# Designing a minibinder for a peptidase C39-like protein

The target is a peptidase C39-like domain-containing protein from Gammaproteobacteria.

Target sequence: MPDLKGFHAQPGGSMVCGAYALTAILDAFNLLPASKTTFLKYGNRKSAIYQGTSGLTVARNIYAITGCGPGGNNLPAAMSYVAVEFGLKPTVGFMKGCPLLSHPLFGALFKNEQSACQTLGAGGKEGVFSPTATSVCQAICVDNGGGGFHWLALGENGLYMDPGDGKLHNWASLGTTSYTPVGLWISLGN

Starting binder: MSRAEEILESLSEKLERFPGLKSKDRKVFRELKKAMREYLREYPDARTESDFLRIIFGFLSPLMQSSSEVRRFVNENADELLELIKELARR

In silico complex, binder last:
């Protein structure tokens, strides 16, 4: 049973949220501190997760893989790649009519992400999100209320970790926040 | 001048006239323009449309997160930005 805990608040203005969410999920599966050194290579991006490391050290090294360009946000195929390298089984889902896929500029980017996830064997197809899925943690992409993309980590116990403050919150209370799920998620299990 | 440079000039003119953009947003767009004109020296391995989409997303996603004016500029000029990406990938 993965046990999602709090993590750290991301630096203000940073785009590290996906890496923070994923690190908290790795910790929830007891995959941190790292039991071995894992060398990561995704496209032309390289990083390493060194044996014995956890926390922010791991999150920074994950962001070197998951982030786009200079300080950009995290993409689901790179996040799934990292999860596979830690022995998790990612399944990326897109809701029917997901607005990311019809975005006037970045729709092509997210369609490429679907294909990349399929190539990884990490889903990338239309699906139906379930916040109560058992024996998984999920990385959830949300609009932050201003049209920005943000990633949350959701546990099976109905709690999510928000990289914005590093704290656990009740998923049932998400409607009281400015967050709106955009219809992109990554389910991560054994 | 190349077609990519023509598109960059068109976008630059539109950016300079776009109401509500702050000076810091314009500075980042000037840096993007500089990088595209110099064939993205900072990303020498970029070769495909997908590569340039990721690079442009990296430059723009932080600004779009903090500025509704940048989001509007991107939405209103998405076709030209996509054409720029195609032209960069041909090089």
């Amino acid at each position: 049973m993965p046990d999602l805990k709090g993590f750290h608040a991301q630096p203000g203005g940073s785009m590290v949220c996906g890496a923070y969410a994923l690190t908290a999920i790795l910790d929830a599966f007891n995959l941190l501190p790292a039991s071995k050194t894992t060398f990561l290579k995704y496209g032309n991006r390289k990083s390493a997760i060194y044996q014995g490391t956890s926390g922010l050290t791991v999150a920074r090294n994950i962001y070197a893989i998951t982030g786009c360009g200079p300080g950009g946000n995290n993409l689901p195929a790179a996040m799934s790649y990292v999860a596979v390298e830690f022995g998790l089984k990612p399944t990326v889902g897109f809701m029917k009519g997901c607005p990311l896929l019809s975005h006037p500029l970045f729709g092509a980017l997210f369609k490429n992400e679907q294909s990349a996830c399929q190539t990884l064997g990490a889903g990338g197809k239309e699906g139906v999100f379930s916040p109560t899925a058992t024996s998984v943690c999920q990385a959830i992409c949300v609009d932050n209320g201003g049209g920005g993309f943000h990633w949350l980590a959701l546990g099976e116990n109905g709690l999510y970790m928000d990289p914005g403050d590093g704290k656990l919150h009740n998923w049932a209370s998400l409607g009281t926040t400015s967050y709106t799920p955009v219809g992109l998620w990554i389910s991560l299990g054994n | 001048m190349s077609r990519a440079e023509e598109i960059l000039e068109s976008l630059s003119e539109k950016l300079e006239r776009f109401p509500g953009l702050k000076s810091k947003d314009r500075k980042v767009f000037r840096e993007l323009k500089k990088a595209m004109r110099e064939y993205l020296r900072e990303y020498p391995d970029a070769r495909t449309e997908s590569d340039f989409l990721r690079i442009i997303f990296g430059f723009l996603s932080p600004l779009m997160q903090s500025s509704s004016e940048v989001r509007r500029f991107v939405n209103e000029n998405a076709d030209e930005l996509l054409e720029l990406i195609k032209e960069l990938a041909r090089r």

All structures and outcomes here are computed rather than measured, so real binding may differ.

## Binder helix 4 and the target's loops

Step 1. What does Gly58Ser + Ala78His do to the starting binder?

Prediction: It scores below the start, which remains the current lead. Binder Gly58, in helix 3, skims the target's Cys68–Gly72 loop, and serine rests against Cys68. In helix 4, His78 meets target Pro104 and Leu105 as alanine does. These contacts do not explain the drop.

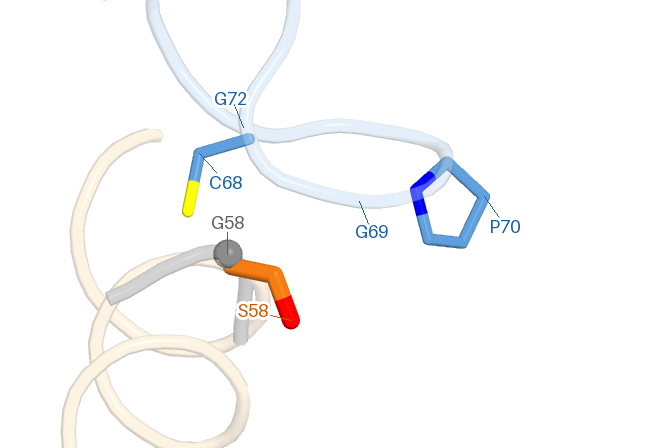
Gly58Ser beside target Cys68, Gly69 and Pro70, with the old residue gray, the new one orange and the target blue. Dashes in these pictures mark polar contacts in a single prediction; the text goes by what most predictions agree on, which may be fewer bonds.

Step 2. How does Gly58Lys + Ala78Arg fare at the same positions?

Prediction: It is computed to be strongly unfavorable. The model cannot place the binder reliably. Long, charged side chains may suit neither the target's glycine-rich loop nor its nonpolar Pro104 and Leu105.

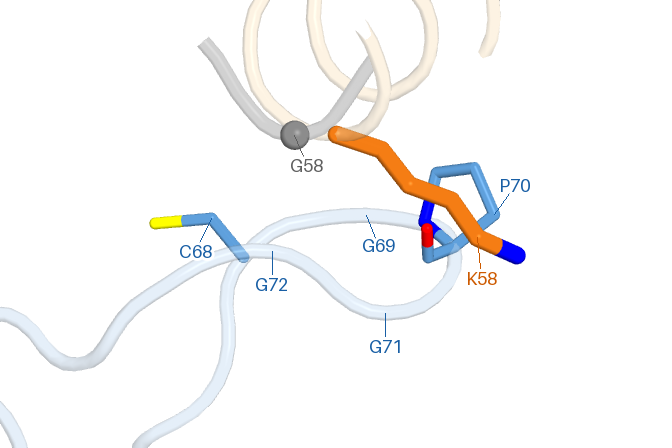
Gly58Lys, laid onto the earlier pose, beside target Cys68 through Gly72.

Step 3. What follows from Asn75Met + Ala78Gly?

Prediction: Predicted affinity increases, and this becomes the current lead. Binder Asn75 only grazes the target, whereas Met75 lies against target His103 and Phe106 and makes a backbone hydrogen bond to His103. Gly78 gives up most of alanine's contact, and binder Arg71 loses a hydrogen bond to target Gly146. The new packing may outweigh these losses, though neither change is tested alone.

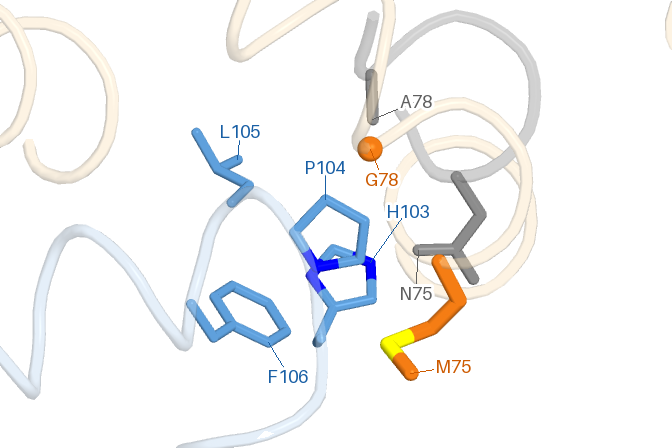
Asn75Met + Ala78Gly beside target His103 through Phe106.

Step 4. How does Ser68Thr + Gly78Phe compare with the current lead?

Prediction: The pair is predicted to be neutral and is not kept. Binder Phe78 reaches target Leu105 and Phe106, while Thr68 loses serine's faint touch on target Gly146. The binder shifts and its Ser61 loses a hydrogen bond to target Asn73, so gains and losses may cancel.

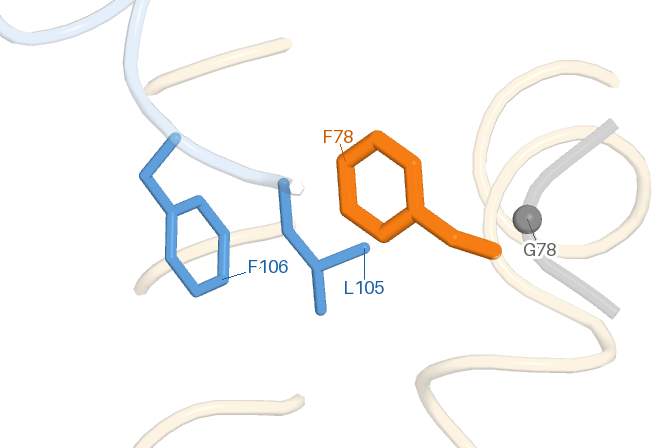
Gly78Phe near target Leu105 and Phe106, with the old binder laid onto the new pose.

## The target surface from Leu105 to Asn112

Step 5. What is the effect of Leu53Ile + Arg71Gly?

Prediction: The binder is less likely to bind, by the model. Its Ile53 retains leucine's contacts with target Ala108 and Leu109. Gly71, however, loses arginine's packing against target Phe106, Gly147 and Phe149 and its hydrogen bond to the Gly147 backbone, which seems the likelier cost.

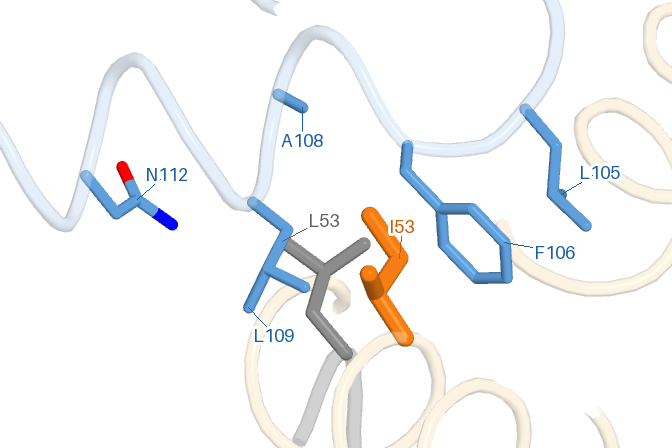
Leu53Ile beside target Ala108 and Leu109.

Step 6. What happens with Arg54Tyr + Ile85Tyr?

Prediction: The variant scores far below the current lead. In the lead, binder Arg54 leans on target Leu75 and binder Ile85 brushes target Leu105. With both tyrosines, no dependable complex emerges, perhaps because the rigid rings fit poorly.

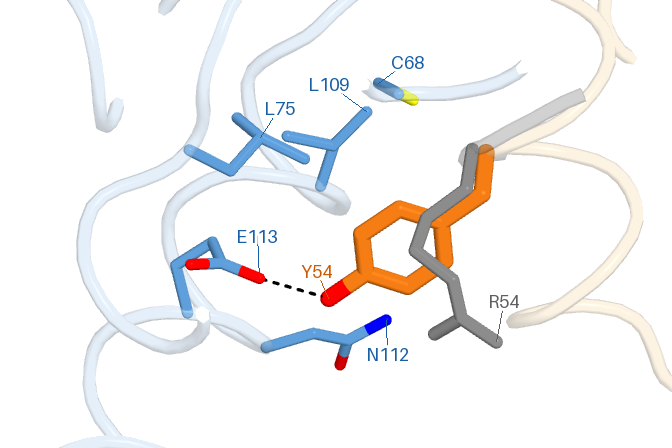
Arg54Tyr near target Cys68, Leu75 and Leu109.

Step 7. Where does Val74Tyr + Met75Trp leave the design?

Prediction: Predicted affinity decreases sharply. Both original binder residues touch target Phe106 and make backbone hydrogen bonds to target His103. Two large aromatics may crowd this spot, but the variant's placement is too uncertain to tell.

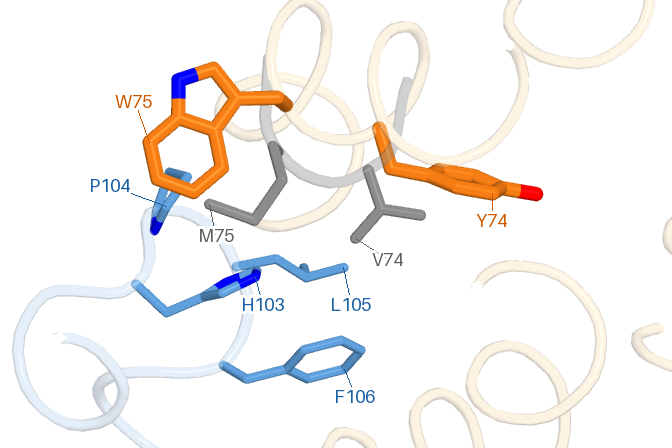
Val74Tyr + Met75Trp beside target His103 through Phe106.

Step 8. What comes of Ser50Asn + Leu60Lys?

Prediction: The pair is predicted to be highly deleterious. Binder Ser50 and Leu60 make only glancing contact with target Asn112 and Leu105, respectively, yet the variant has no trustworthy docking position. Lysine may bring a charge into nonpolar surroundings or disturb the binder's fold.

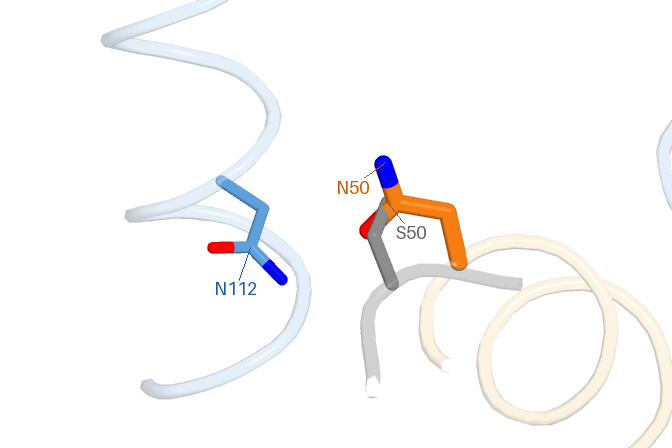
Ser50Asn, laid onto the earlier pose, near target Asn112.

## Target His103, Asp143 and Asn73

Step 9. How does the model judge Ile56Val + Met75Asp?

Prediction: The pair is computed to be strongly favorable and becomes the current lead. Binder Asp75 trades methionine's packing and backbone bond for a side-chain hydrogen bond to target His103, a natural partner for a carboxylate. Binder Val56 just reaches target Leu105, where isoleucine has no steady contact. In binder helix 2, Met36 and Tyr39 gain contacts with target Pro70 and Gly69. The new bond plausibly helps, but either change could contribute.

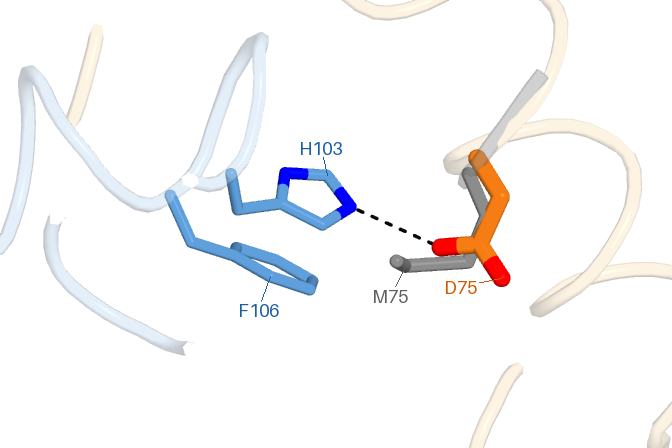
Met75Asp beside target His103 and Phe106.

Step 10. What does Pro62His + Val74Trp do?

Prediction: By the model, the variant is far less likely to bind. In the lead, binder Pro62 nestles against target Met15 and Gly72, and binder Val74 against target Phe106. The variant cannot be positioned with confidence, suggesting that at least one site lacks room for a large ring.

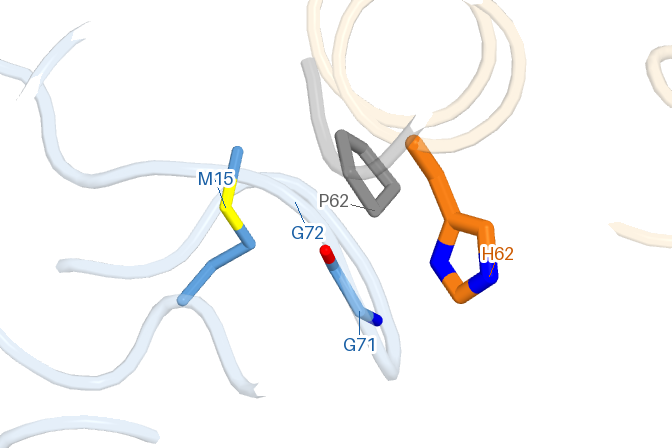
Pro62His near target Met15, Gly71 and Gly72.

Step 11. How does Arg71Gln + Asp75Glu fare?

Prediction: It scores far below the current lead. Binder Arg71 forms a salt bridge with target Asp143, which neutral glutamine cannot do, though it bonds to the target's Gly146 backbone. Binder Glu75 keeps aspartate's charge but lies against target Pro104 instead of bonding to His103. Charge may matter at 71, and length at 75.

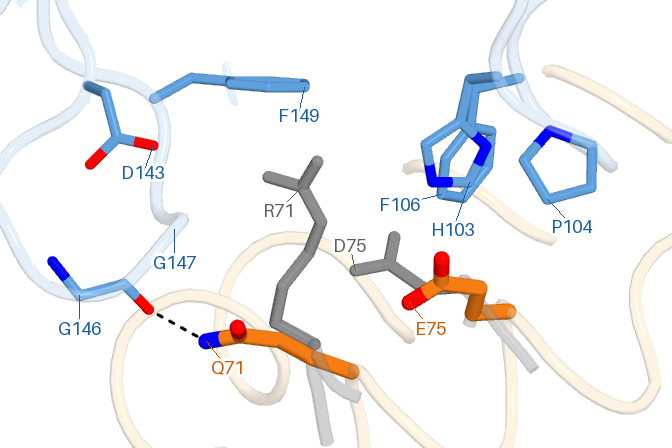
Arg71Gln + Asp75Glu with target His103, Pro104, Asp143 and Gly146.

Step 12. What results from Ser61Tyr + Asp75Leu?

Prediction: There is a large decrease in predicted affinity. Binder Ser61's hydrogen bond to the target's Asn73 backbone disappears, as does binder Asp75's to target His103. The binder shifts, putting tyrosine against target Phe106 and Phe149 and leucine against target Pro104. Nonpolar contact apparently fails to make up for the lost bonds.

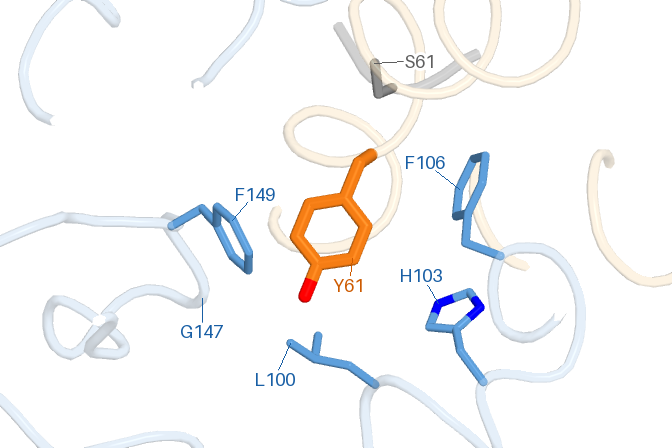
Ser61Tyr near target Phe106 and Phe149, with the old binder laid onto the new pose.

## Binder helix 3 and its flanks

Step 13. What is expected of Leu53Trp + Leu82Glu?

Prediction: The pair is computed to be very unfavorable. Both binder leucines touch target Ala108, and Leu53 also meets target Leu109. The variant yields no reliable arrangement, possibly because this nonpolar patch accepts bulk or charge poorly.

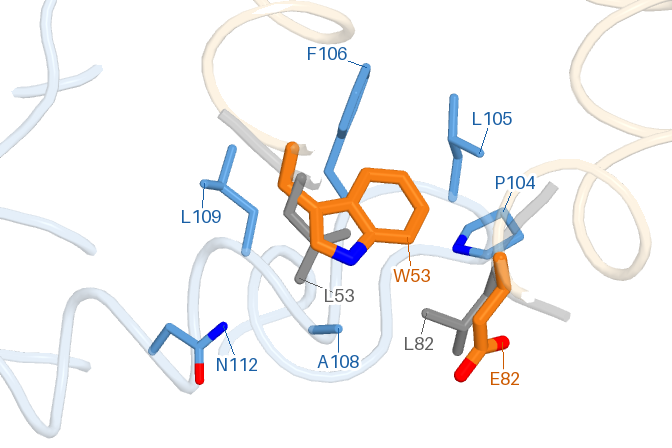
Leu53Trp + Leu82Glu around target Leu105, Ala108 and Leu109.

Step 14. How does Tyr43Ile + Phe57Leu compare?

Prediction: It scores below the current lead. Binder Phe57 spans target Cys68, Asn73, Leu75, Phe106, Leu109 and Phe149, while leucine reaches only target Leu105, Phe106 and Leu109, probably underfilling the site. In a binder loop, Ile43 also loses tyrosine's contact with target Asn44.

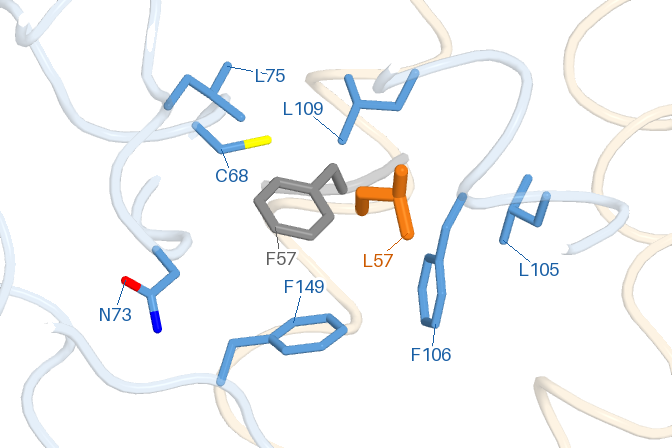
Phe57Leu among target Cys68, Leu75, Phe106, Leu109 and Phe149.

Step 15. What happens with Ala35Asn + Arg71Tyr?

Prediction: The changes are predicted to be strongly deleterious. Binder Tyr71 still touches target Gly147 but loses the hydrogen bond there and the salt bridge to target Asp143. Binder Asn35 loses alanine's slight contact with target Pro70. Every replacement of Arg71 accompanies a decline, which points to its importance, although none is tested alone.

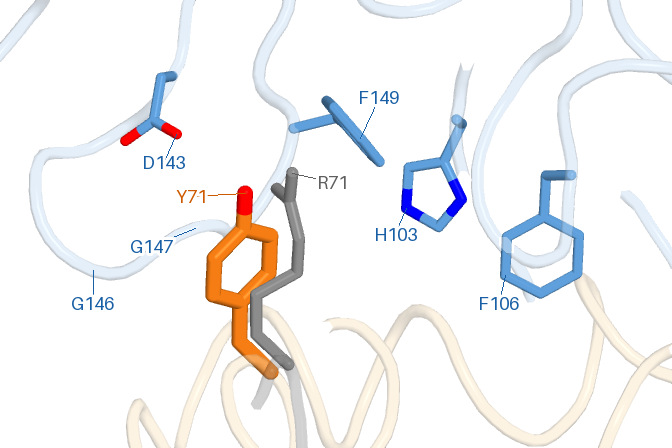
Arg71Tyr near target Phe106, Asp143 and Gly147.

Step 16. What does Leu53Phe + Pro62Ala bring?

Prediction: Predicted affinity decreases steeply. Binder Phe53 keeps leucine's contacts and adds target Leu105, but binder Ala62 scarcely reaches target Met15 and no longer meets Gly72. Helix 2 also loses contacts with target Gly69 and Pro70. Proline's fit may be missed, or the larger ring may unsettle the packing.

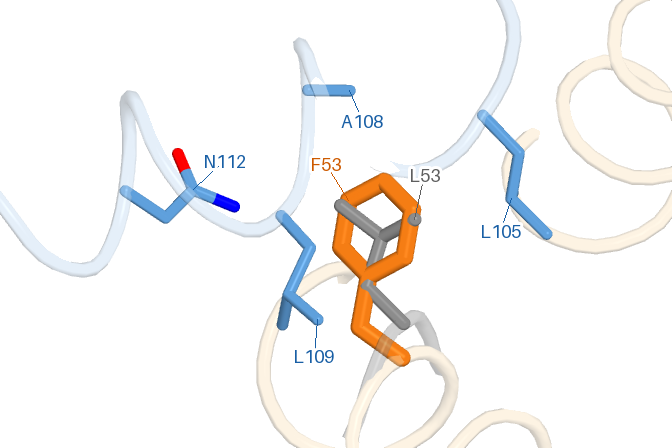
Leu53Phe beside target Leu105, Ala108 and Leu109.

Step 17. How does the model judge Val56Ile + Ser61Met?

Prediction: The variant scores far below the current lead. The restored binder Ile56 only grazes target Leu105 and Phe106. Binder Met61 lies against target Asn73 and Phe149 but lacks serine's hydrogen bond. As in step 12, a small polar residue seems preferable at 61, though reversing the change at 56 may also cost something.

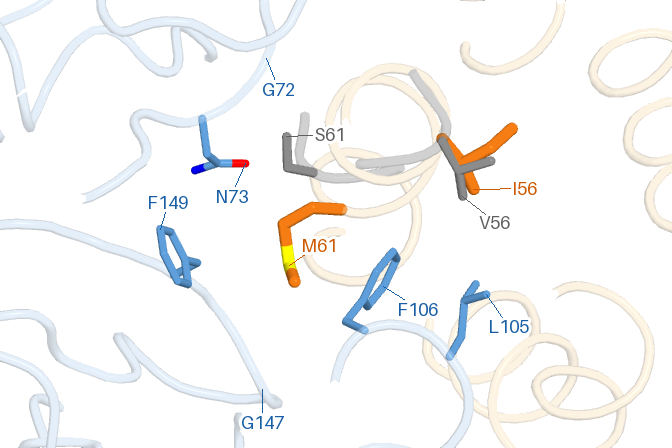
Val56Ile + Ser61Met near target Asn73, Leu105, Phe106 and Phe149.

## The whole interface

The best design comes from step 9 and is computed to be far more favorable than the start. It carries Ile56Val + Asn75Asp + Ala78Gly.

Final binder: MSRAEEILESLSEKLERFPGLKSKDRKVFRELKKAMREYLREYPDARTESDFLRIVFGFLSPLMQSSSEVRRFVDENGDELLELIKELARR

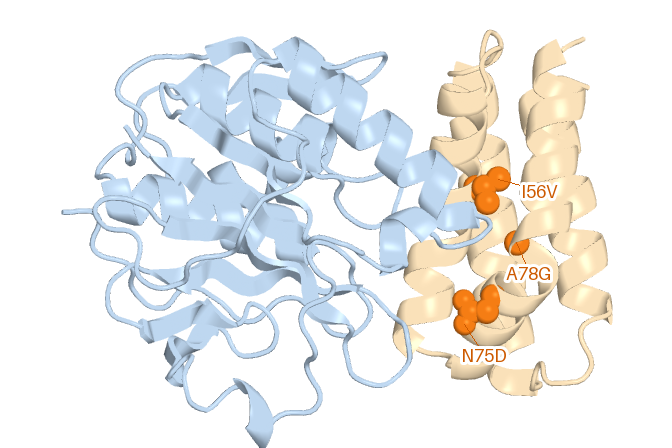
The final complex, with the target pale blue, the binder pale orange and side chains that differ from the start as orange spheres.

Because changes come in pairs, the preferences at single positions are inferences. On binder helix 3, the predictions favor an aromatic Phe57 in the hydrophobic site around target Phe106 and Phe149, a medium aliphatic residue at 53 against target Ala108 and Leu109, and a compact Pro62 against target Met15.

Around this core, they favor well-matched polar partners: binder Ser61 for the target's Asn73 backbone, a long, positive Arg71 for target Asp143 and Gly147, and a short, acidic Asp75 for target His103.

They disfavor large aromatics at binder positions 53, 54, 61, 62 and 74, new charges at 58, 60 and 82, and trading the hydrogen bonds of Ser61 or Asp75 for hydrophobic bulk.